Student: The target is ribosomal protein S18 acetylase RimI-like enzyme, from Clostridium.

Target sequence: MIRLATILDMNEIMDIVKETIVDMDKNNNHQWNNEYPLSKDFEKDIENKELYVIEEEGRVSGFACINKDEPIEYKDIKWSKDKEAYIIHRLAIACKYRGRGNAYKLMKFAESLAIENNINYLKTDTMFSNPNAQKLFEKCGYKYAGILRFQGREENFFCYEKII

Starting minibinder: MKKSVSRELAAEIFEEEVEEFLRQYESAVLNGLVAVTEEDIRVAAERALRRFAARVRREIEKQQ

A model of the two together, with the target as the first chain:
Amino acid sequence: MIRLATILDMNEIMDIVKETIVDMDKNNNHQWNNEYPLSKDFEKDIENKELYVIEEEGRVSGFACINKDEPIEYKDIKWSKDKEAYIIHRLAIACKYRGRGNAYKLMKFAESLAIENNINYLKTDTMFSNPNAQKLFEKCGYKYAGILRFQGREENFFCYEKII
Amino acid sequence: MKKSVSRELAAEIFEEEVEEFLRQYESAVLNGLVAVTEEDIRVAAERALRRFAARVRREIEKQQ
Repeated sequence: MIRLATILDMNEIMDIVKETIVDMDKNNNHQWNNEYPLSKDFEKDIENKELYVIEEEGRVSGFACINKDEPIEYKDIKWSKDKEAYIIHRLAIACKYRGRGNAYKLMKFAESLAIENNINYLKTDTMFSNPNAQKLFEKCGYKYAGILRFQGREENFFCYEKII
Repeated sequence: MKKSVSRELAAEIFEEEVEEFLRQYESAVLNGLVAVTEEDIRVAAERALRRFAARVRREIEKQQ
């Protein structure tokens, strides 16, 4: 079941963040670290009603932030359309709940949310060294849109887009 | 033949899930910058009941 996150989900959200940082670090991926994301980033997402959780039998198994906030670096990408899009940020699935289609469900939920708000355009990105996210986006019908480097980061990021 | 869990086992499971809910509530009140609303409490309480129901179902399934 997918629903808006509440502040009472925070402990489970931050537990997923901690295990995700450990897992990323094992693969030399520093997209997430001890400085980002923090609980206050999710509090802002919750306050704005932009953070969604997926739960299984009353336990938070994953989350994603879905909003219209385009990173400023997105201006450097030659996107297929010059129009409003929903952006998927900070998607993660708890390790014990991976391989069950939870990430795919959150991606499809973002499409449904966009349609409900008369938006037919979605964007997202992932680090070059994250092939599982790249495969997920391709499975969801996203197309590669370009490569960018966020300010203050050494790694390249792959940008993806979907027109629905 | 309908199977069930004992009242004592069900109570133990329920107490554990209520304690988890109370930990979530306490953490949000002490550490959160955003106020906990009545709706937030209701959502979290319903979540606790779903955990309880799932655990009871799994205990019944072990008897098969």

Tutor: All structures and binding outcomes here are computed predictions, not measurements.

Student: Suppose I'm considering ordering E12K. Does it bind better or worse than the starting design?

Tutor: Neither; predicted binding is about the same. Binder position 12, on the first helix, makes no steady target contact with either charge. Glu12 stays.

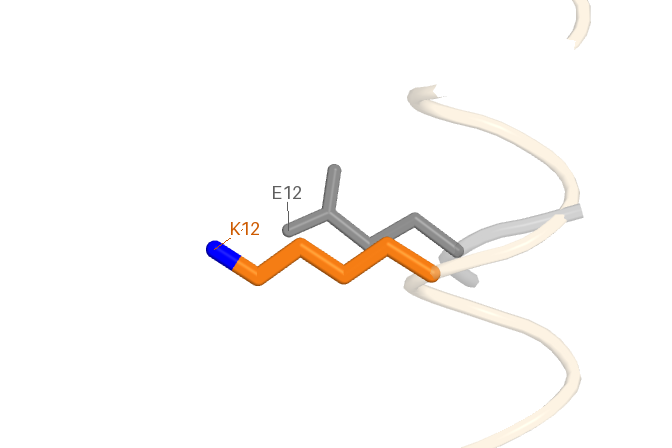
E12K, with no target residue near enough to draw; close-ups show old side chains gray, new ones orange and target residues blue. Throughout, dashed lines are the polar contacts of just the one model drawn; some don't hold up in repeat predictions, and the text doesn't count them.

Student: Does V34L help or hurt?

Tutor: It helps, by prediction. In the loop between the binder's helices, Val34 only grazes the target's Ile7 and Glu43. The longer leucine rests against the target's Glu43, Ile46 and Glu47, probably burying more nonpolar surface. This becomes the working design.

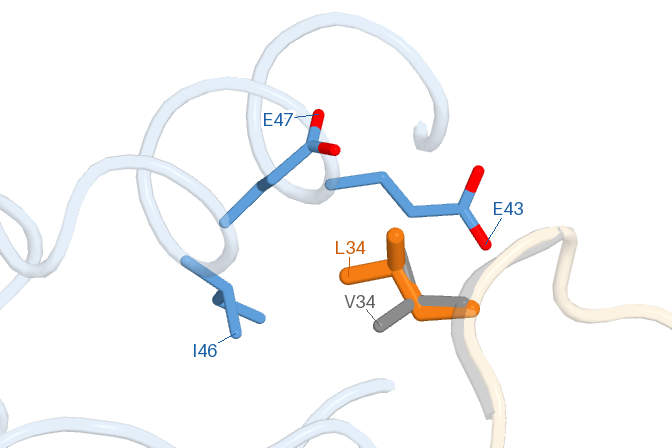
V34L beside target Glu43, Ile46 and Glu47.

Student: Is R23Q+Q24N+G32P+L34K bad news for binding?

Tutor: Yes, predicted binding suffers. Lys34 forms a salt bridge with target Glu47 but gives up leucine's packing, and binder Leu33 loses its backbone hydrogen bond to target Glu43. Pro32 makes no steady contact. On the first helix, Asn24 hydrogen-bonds to target Asn11 instead of Glu12, while position 23 still brushes Asn11. No single mutation can be blamed, and all are dropped.

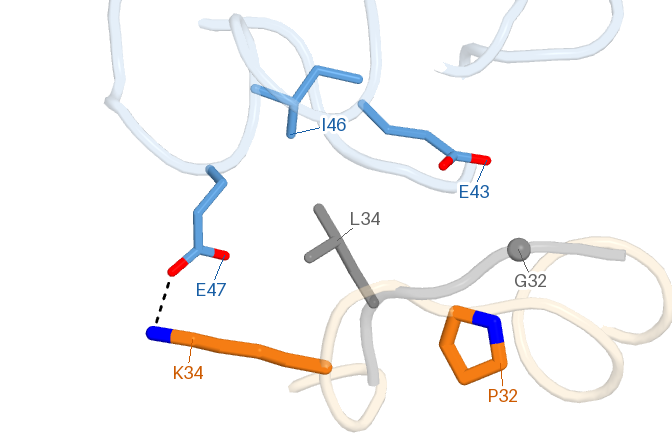
L34K and G32P near target Glu43, Ile46 and Glu47.

Student: How would binding shift with E17V?

Tutor: It is expected to weaken. Glu17, on the binder's first helix, pairs with target Arg59. Valine cannot make that salt bridge and finds no replacement contact, which probably explains the drop. Glu17 stays.

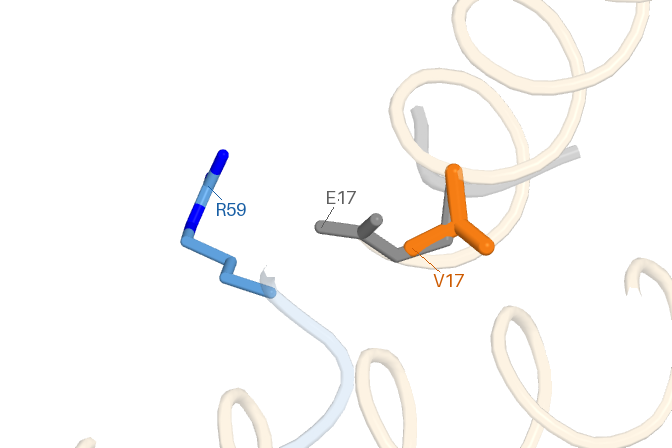
E17V opposite target Arg59.

Student: Is the binder improved by L33S?

Tutor: It appears so in the prediction. This loop position keeps its backbone hydrogen bond to target Glu43, while serine trades leucine's packing for a second hydrogen bond. A hydroxyl seems a better partner for that carboxylate. Ser33 joins the working design.

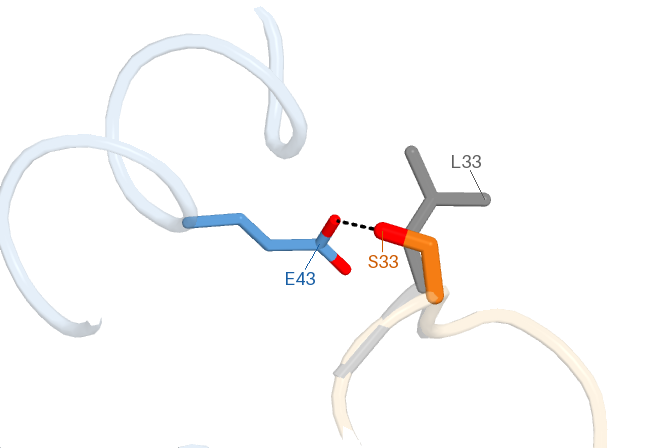
L33S beside target Glu43.

Student: Is binding lower or higher after D40I+V43Q+R51Q+R58K?

Tutor: Predicted binding is far lower, with no reliable bound arrangement. All four sit on the binder's second helix. Asp40 had rested on the target's Thr6 and Leu8, and Val43 on its Arg3 and Thr6. Arg51 had contacted its Gly58 and Arg59, and Arg58 had paired with its Glu57. Their separate effects are unknown, and none is kept.

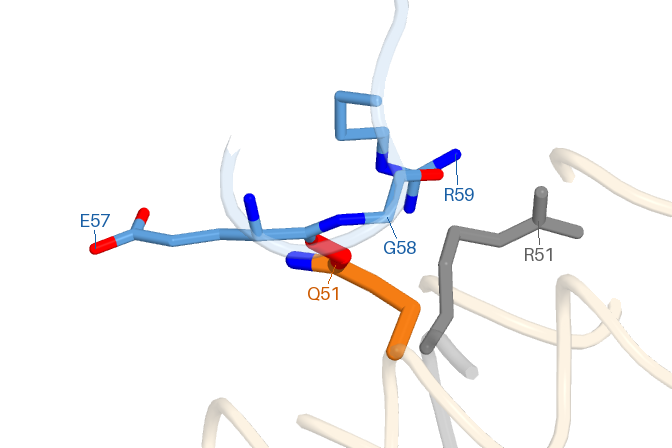
R51Q near target Glu57, Gly58 and Arg59.

Student: If I ordered G32Y, would it bind better or worse than the working design?

Tutor: Better; predicted binding improves. Binder Gly32, lacking a side chain, hardly reaches target Glu43. Tyrosine lies against the target's Ile7, Met10, Ser39 and Glu43 and hydrogen-bonds to Asn11. Giving this loop position a side chain seems to use a previously vacant surface. Tyr32 is kept.

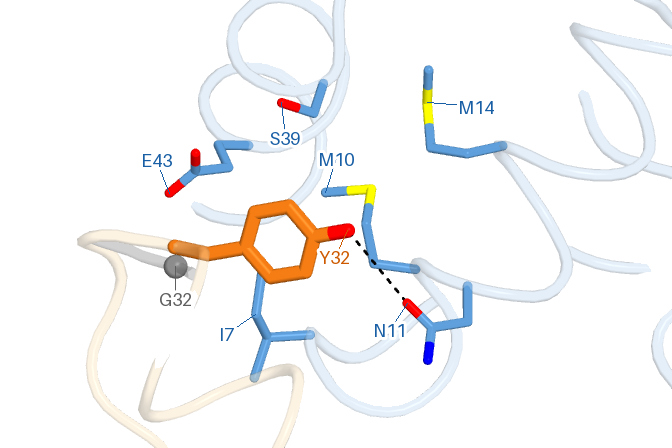
G32Y among target Ile7, Met10, Asn11, Met14, Ser39 and Glu43.

Student: Does A28P help or hurt?

Tutor: It hurts badly in the prediction, leaving no dependable complex. Ala28, on the binder's first helix, sits against target Ile7. Proline lacks the backbone hydrogen a helix needs, so it may distort this segment and the following loop. Ala28 stays.

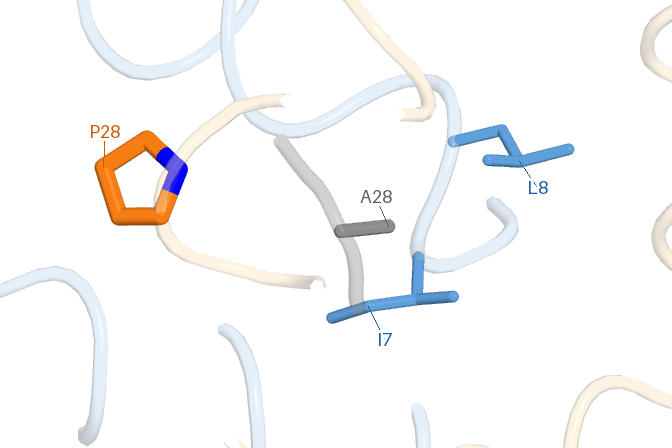
A28P laid onto the earlier design's pose, beside target Ile7 and Leu8.

Student: Is E15A bad news?

Tutor: No, the prediction is neutral. Neither residue at this first-helix position steadily touches the target. Contacts elsewhere rearrange around the target's Ile7, Leu8 and Asn11 without apparent net effect. Glu15 stays.

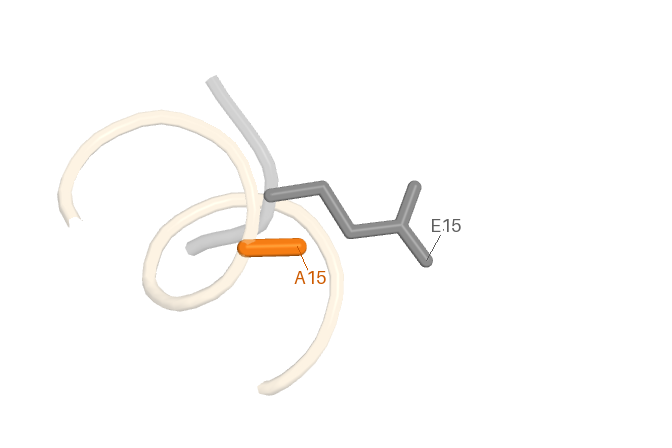
E15A, with no target residue near enough to draw.

Student: How would A35P shift binding?

Tutor: The prediction shows no real shift. Alanine and proline both only skim target Ile7, and this spot in the binder's loop apparently accommodates proline's rigid backbone. The working design is unchanged.

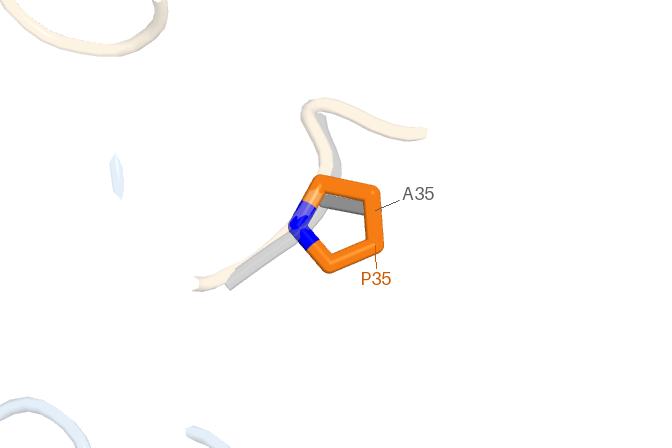
A35P, with no target residue near enough to draw.

Student: Does R47N improve the binder?

Tutor: It appears not; predicted binding holds level. Arg47, on the binder's second helix, forms salt bridges with the target's Asp9, Glu12 and Glu55 but lies near its positive Arg3. Asparagine just hydrogen-bonds to Glu55 and touches Gly58. Relieved repulsion may offset the lost bridges. Arg47 remains the working residue.

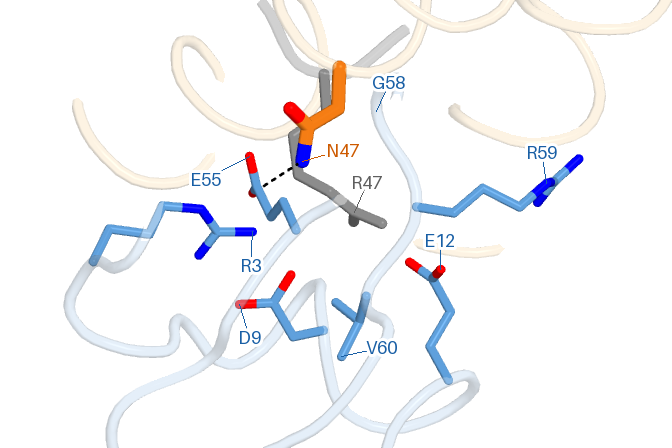
R47N amid target Arg3, Asp9, Glu12, Glu55, Gly58, Arg59 and Val60.

Student: Is binding lower or higher after Y32L?

Tutor: Neither; it is predicted to be essentially the same. Leucine still covers the target's Ile7, Met10 and Glu43, losing Ser39 and the hydrogen bond to Asn11. The ring and that bond look dispensable, though Tyr32 stays.

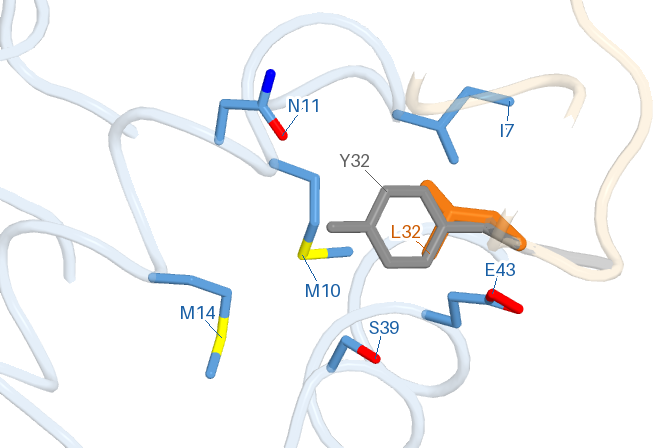
Y32L among target Ile7, Met10, Asn11, Met14, Ser39 and Glu43.

Student: Would Q24N+A35P+A44G+R47Y bind better or worse, if I ordered it?

Tutor: Better, according to the prediction. Tyr47 replaces arginine's salt bridges by packing against the target's Glu12, Glu55, Arg59 and Val60, with hydrogen bonds to Glu12 and the Val60 backbone. Asn24 loses glutamine's hydrogen bond to target Glu12, Gly44 loosens its contact with target Leu8, and Pro35 still skims target Ile7. Binder Glu20 also takes over from Glu17 in pairing with target Arg59.

Tyrosine is a plausible contributor, but no mutant isolates it. All four enter the working design.

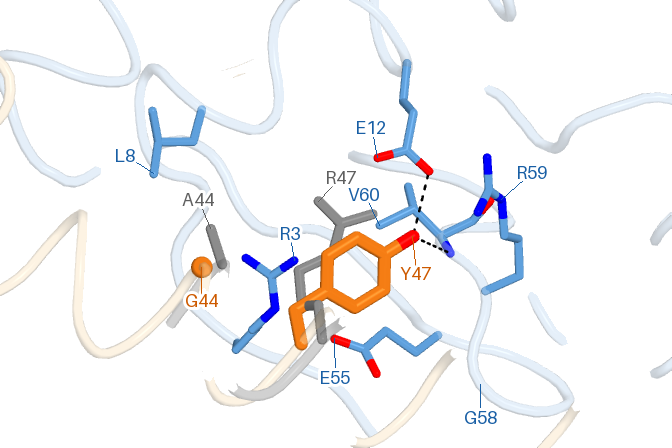
R47Y and A44G near target Arg3, Leu8, Glu12, Glu55, Gly58, Arg59 and Val60.

Student: Does A54V help or hurt?

Tutor: Neither, by prediction. On the binder's second helix, valine presses against the target's Glu57 and Gly58, which alanine only brushed. Binder Arg57 and Arg58 also gain salt bridges to Glu57. Why this brings no benefit is unclear. Ala54 stays.

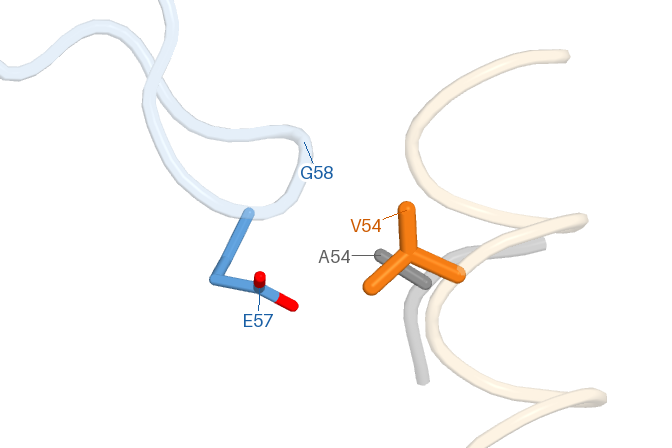
A54V beside target Glu57 and Gly58.

Student: Is R50L bad news?

Tutor: Yes, predicted binding falls sharply. Arg50, on the binder's second helix, lies against target Met1 and pairs with Glu55, despite the nearby Arg3. Leucine loses these contacts and only grazes the target's Glu57 and Gly58. Binder Tyr47 also loses its hold on target Glu12. Arginine's reach and charge probably anchor this region, so it stays.

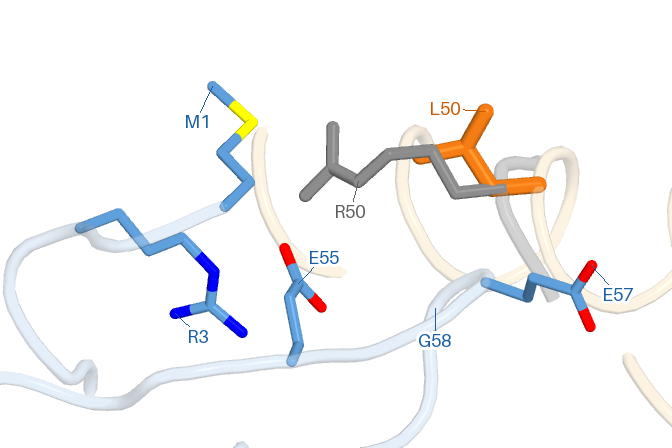
R50L near target Met1, Arg3, Glu55, Glu57 and Gly58.

Student: How would binding shift with Y32S?

Tutor: It is expected to stay about level. Serine loses the target's Met10 and Ser39 but still touches Ile7 and hydrogen-bonds to Glu43. Bulk therefore seems unnecessary here; tyrosine, leucine and serine all reach Ile7, unlike glycine. Tyr32 is retained.

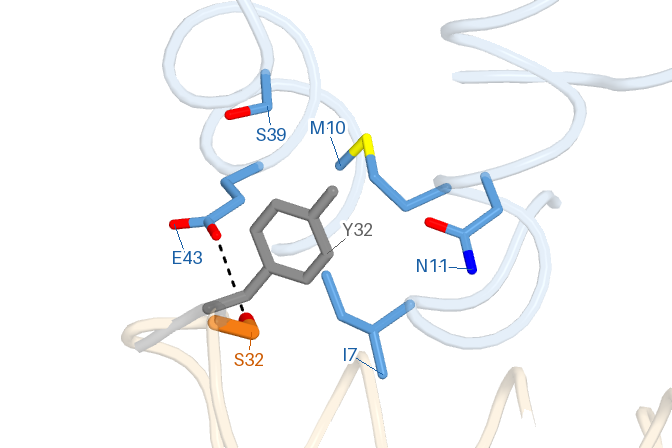
Y32S near target Ile7, Met10, Asn11, Ser39 and Glu43.

Student: Which design is best overall?

Tutor: The one carrying Q24N+G32Y+L33S+V34L+A35P+A44G+R47Y, predicted to bind far better than the start, with a confidently modelled interface.

Final sequence: MKKSVSRELAAEIFEEEVEEFLRNYESAVLNYSLPVTEEDIRVGAEYALRRFAARVRREIEKQQ

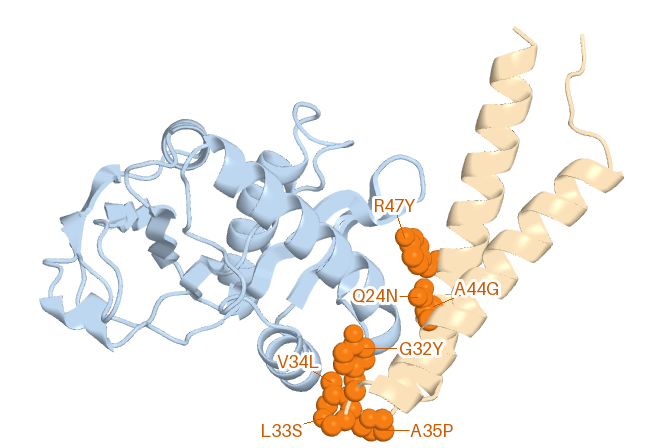
The final complex, target pale blue and binder pale orange, with side chains that differ from the start as orange spheres.

Student: What does this target want from a binder?

Tutor: The predictions favor a loop fitted to the target's helical surface around Ile7, Glu43 and Ile46. That means a side chain at binder position 32 that reaches Ile7, serine at 33 to hydrogen-bond with Glu43, and leucine at 34 for packing. Binder Phe21, Tyr25, Ala28 and Val36 supply nonpolar cover for the target's Ile7 and Leu8.

Against the target's strands, they favor binder Arg50 paired with Glu55, and an acidic residue, at binder position 17 or 20, facing Arg59. Binder Tyr47 fits well, though its benefit appears only alongside other mutations.

They argue against proline at binder position 28, leucine at 50, removing the partner of target Arg59, and the combined substitutions at 40, 43, 51 and 58. Extra contacts alone do not guarantee better predicted binding.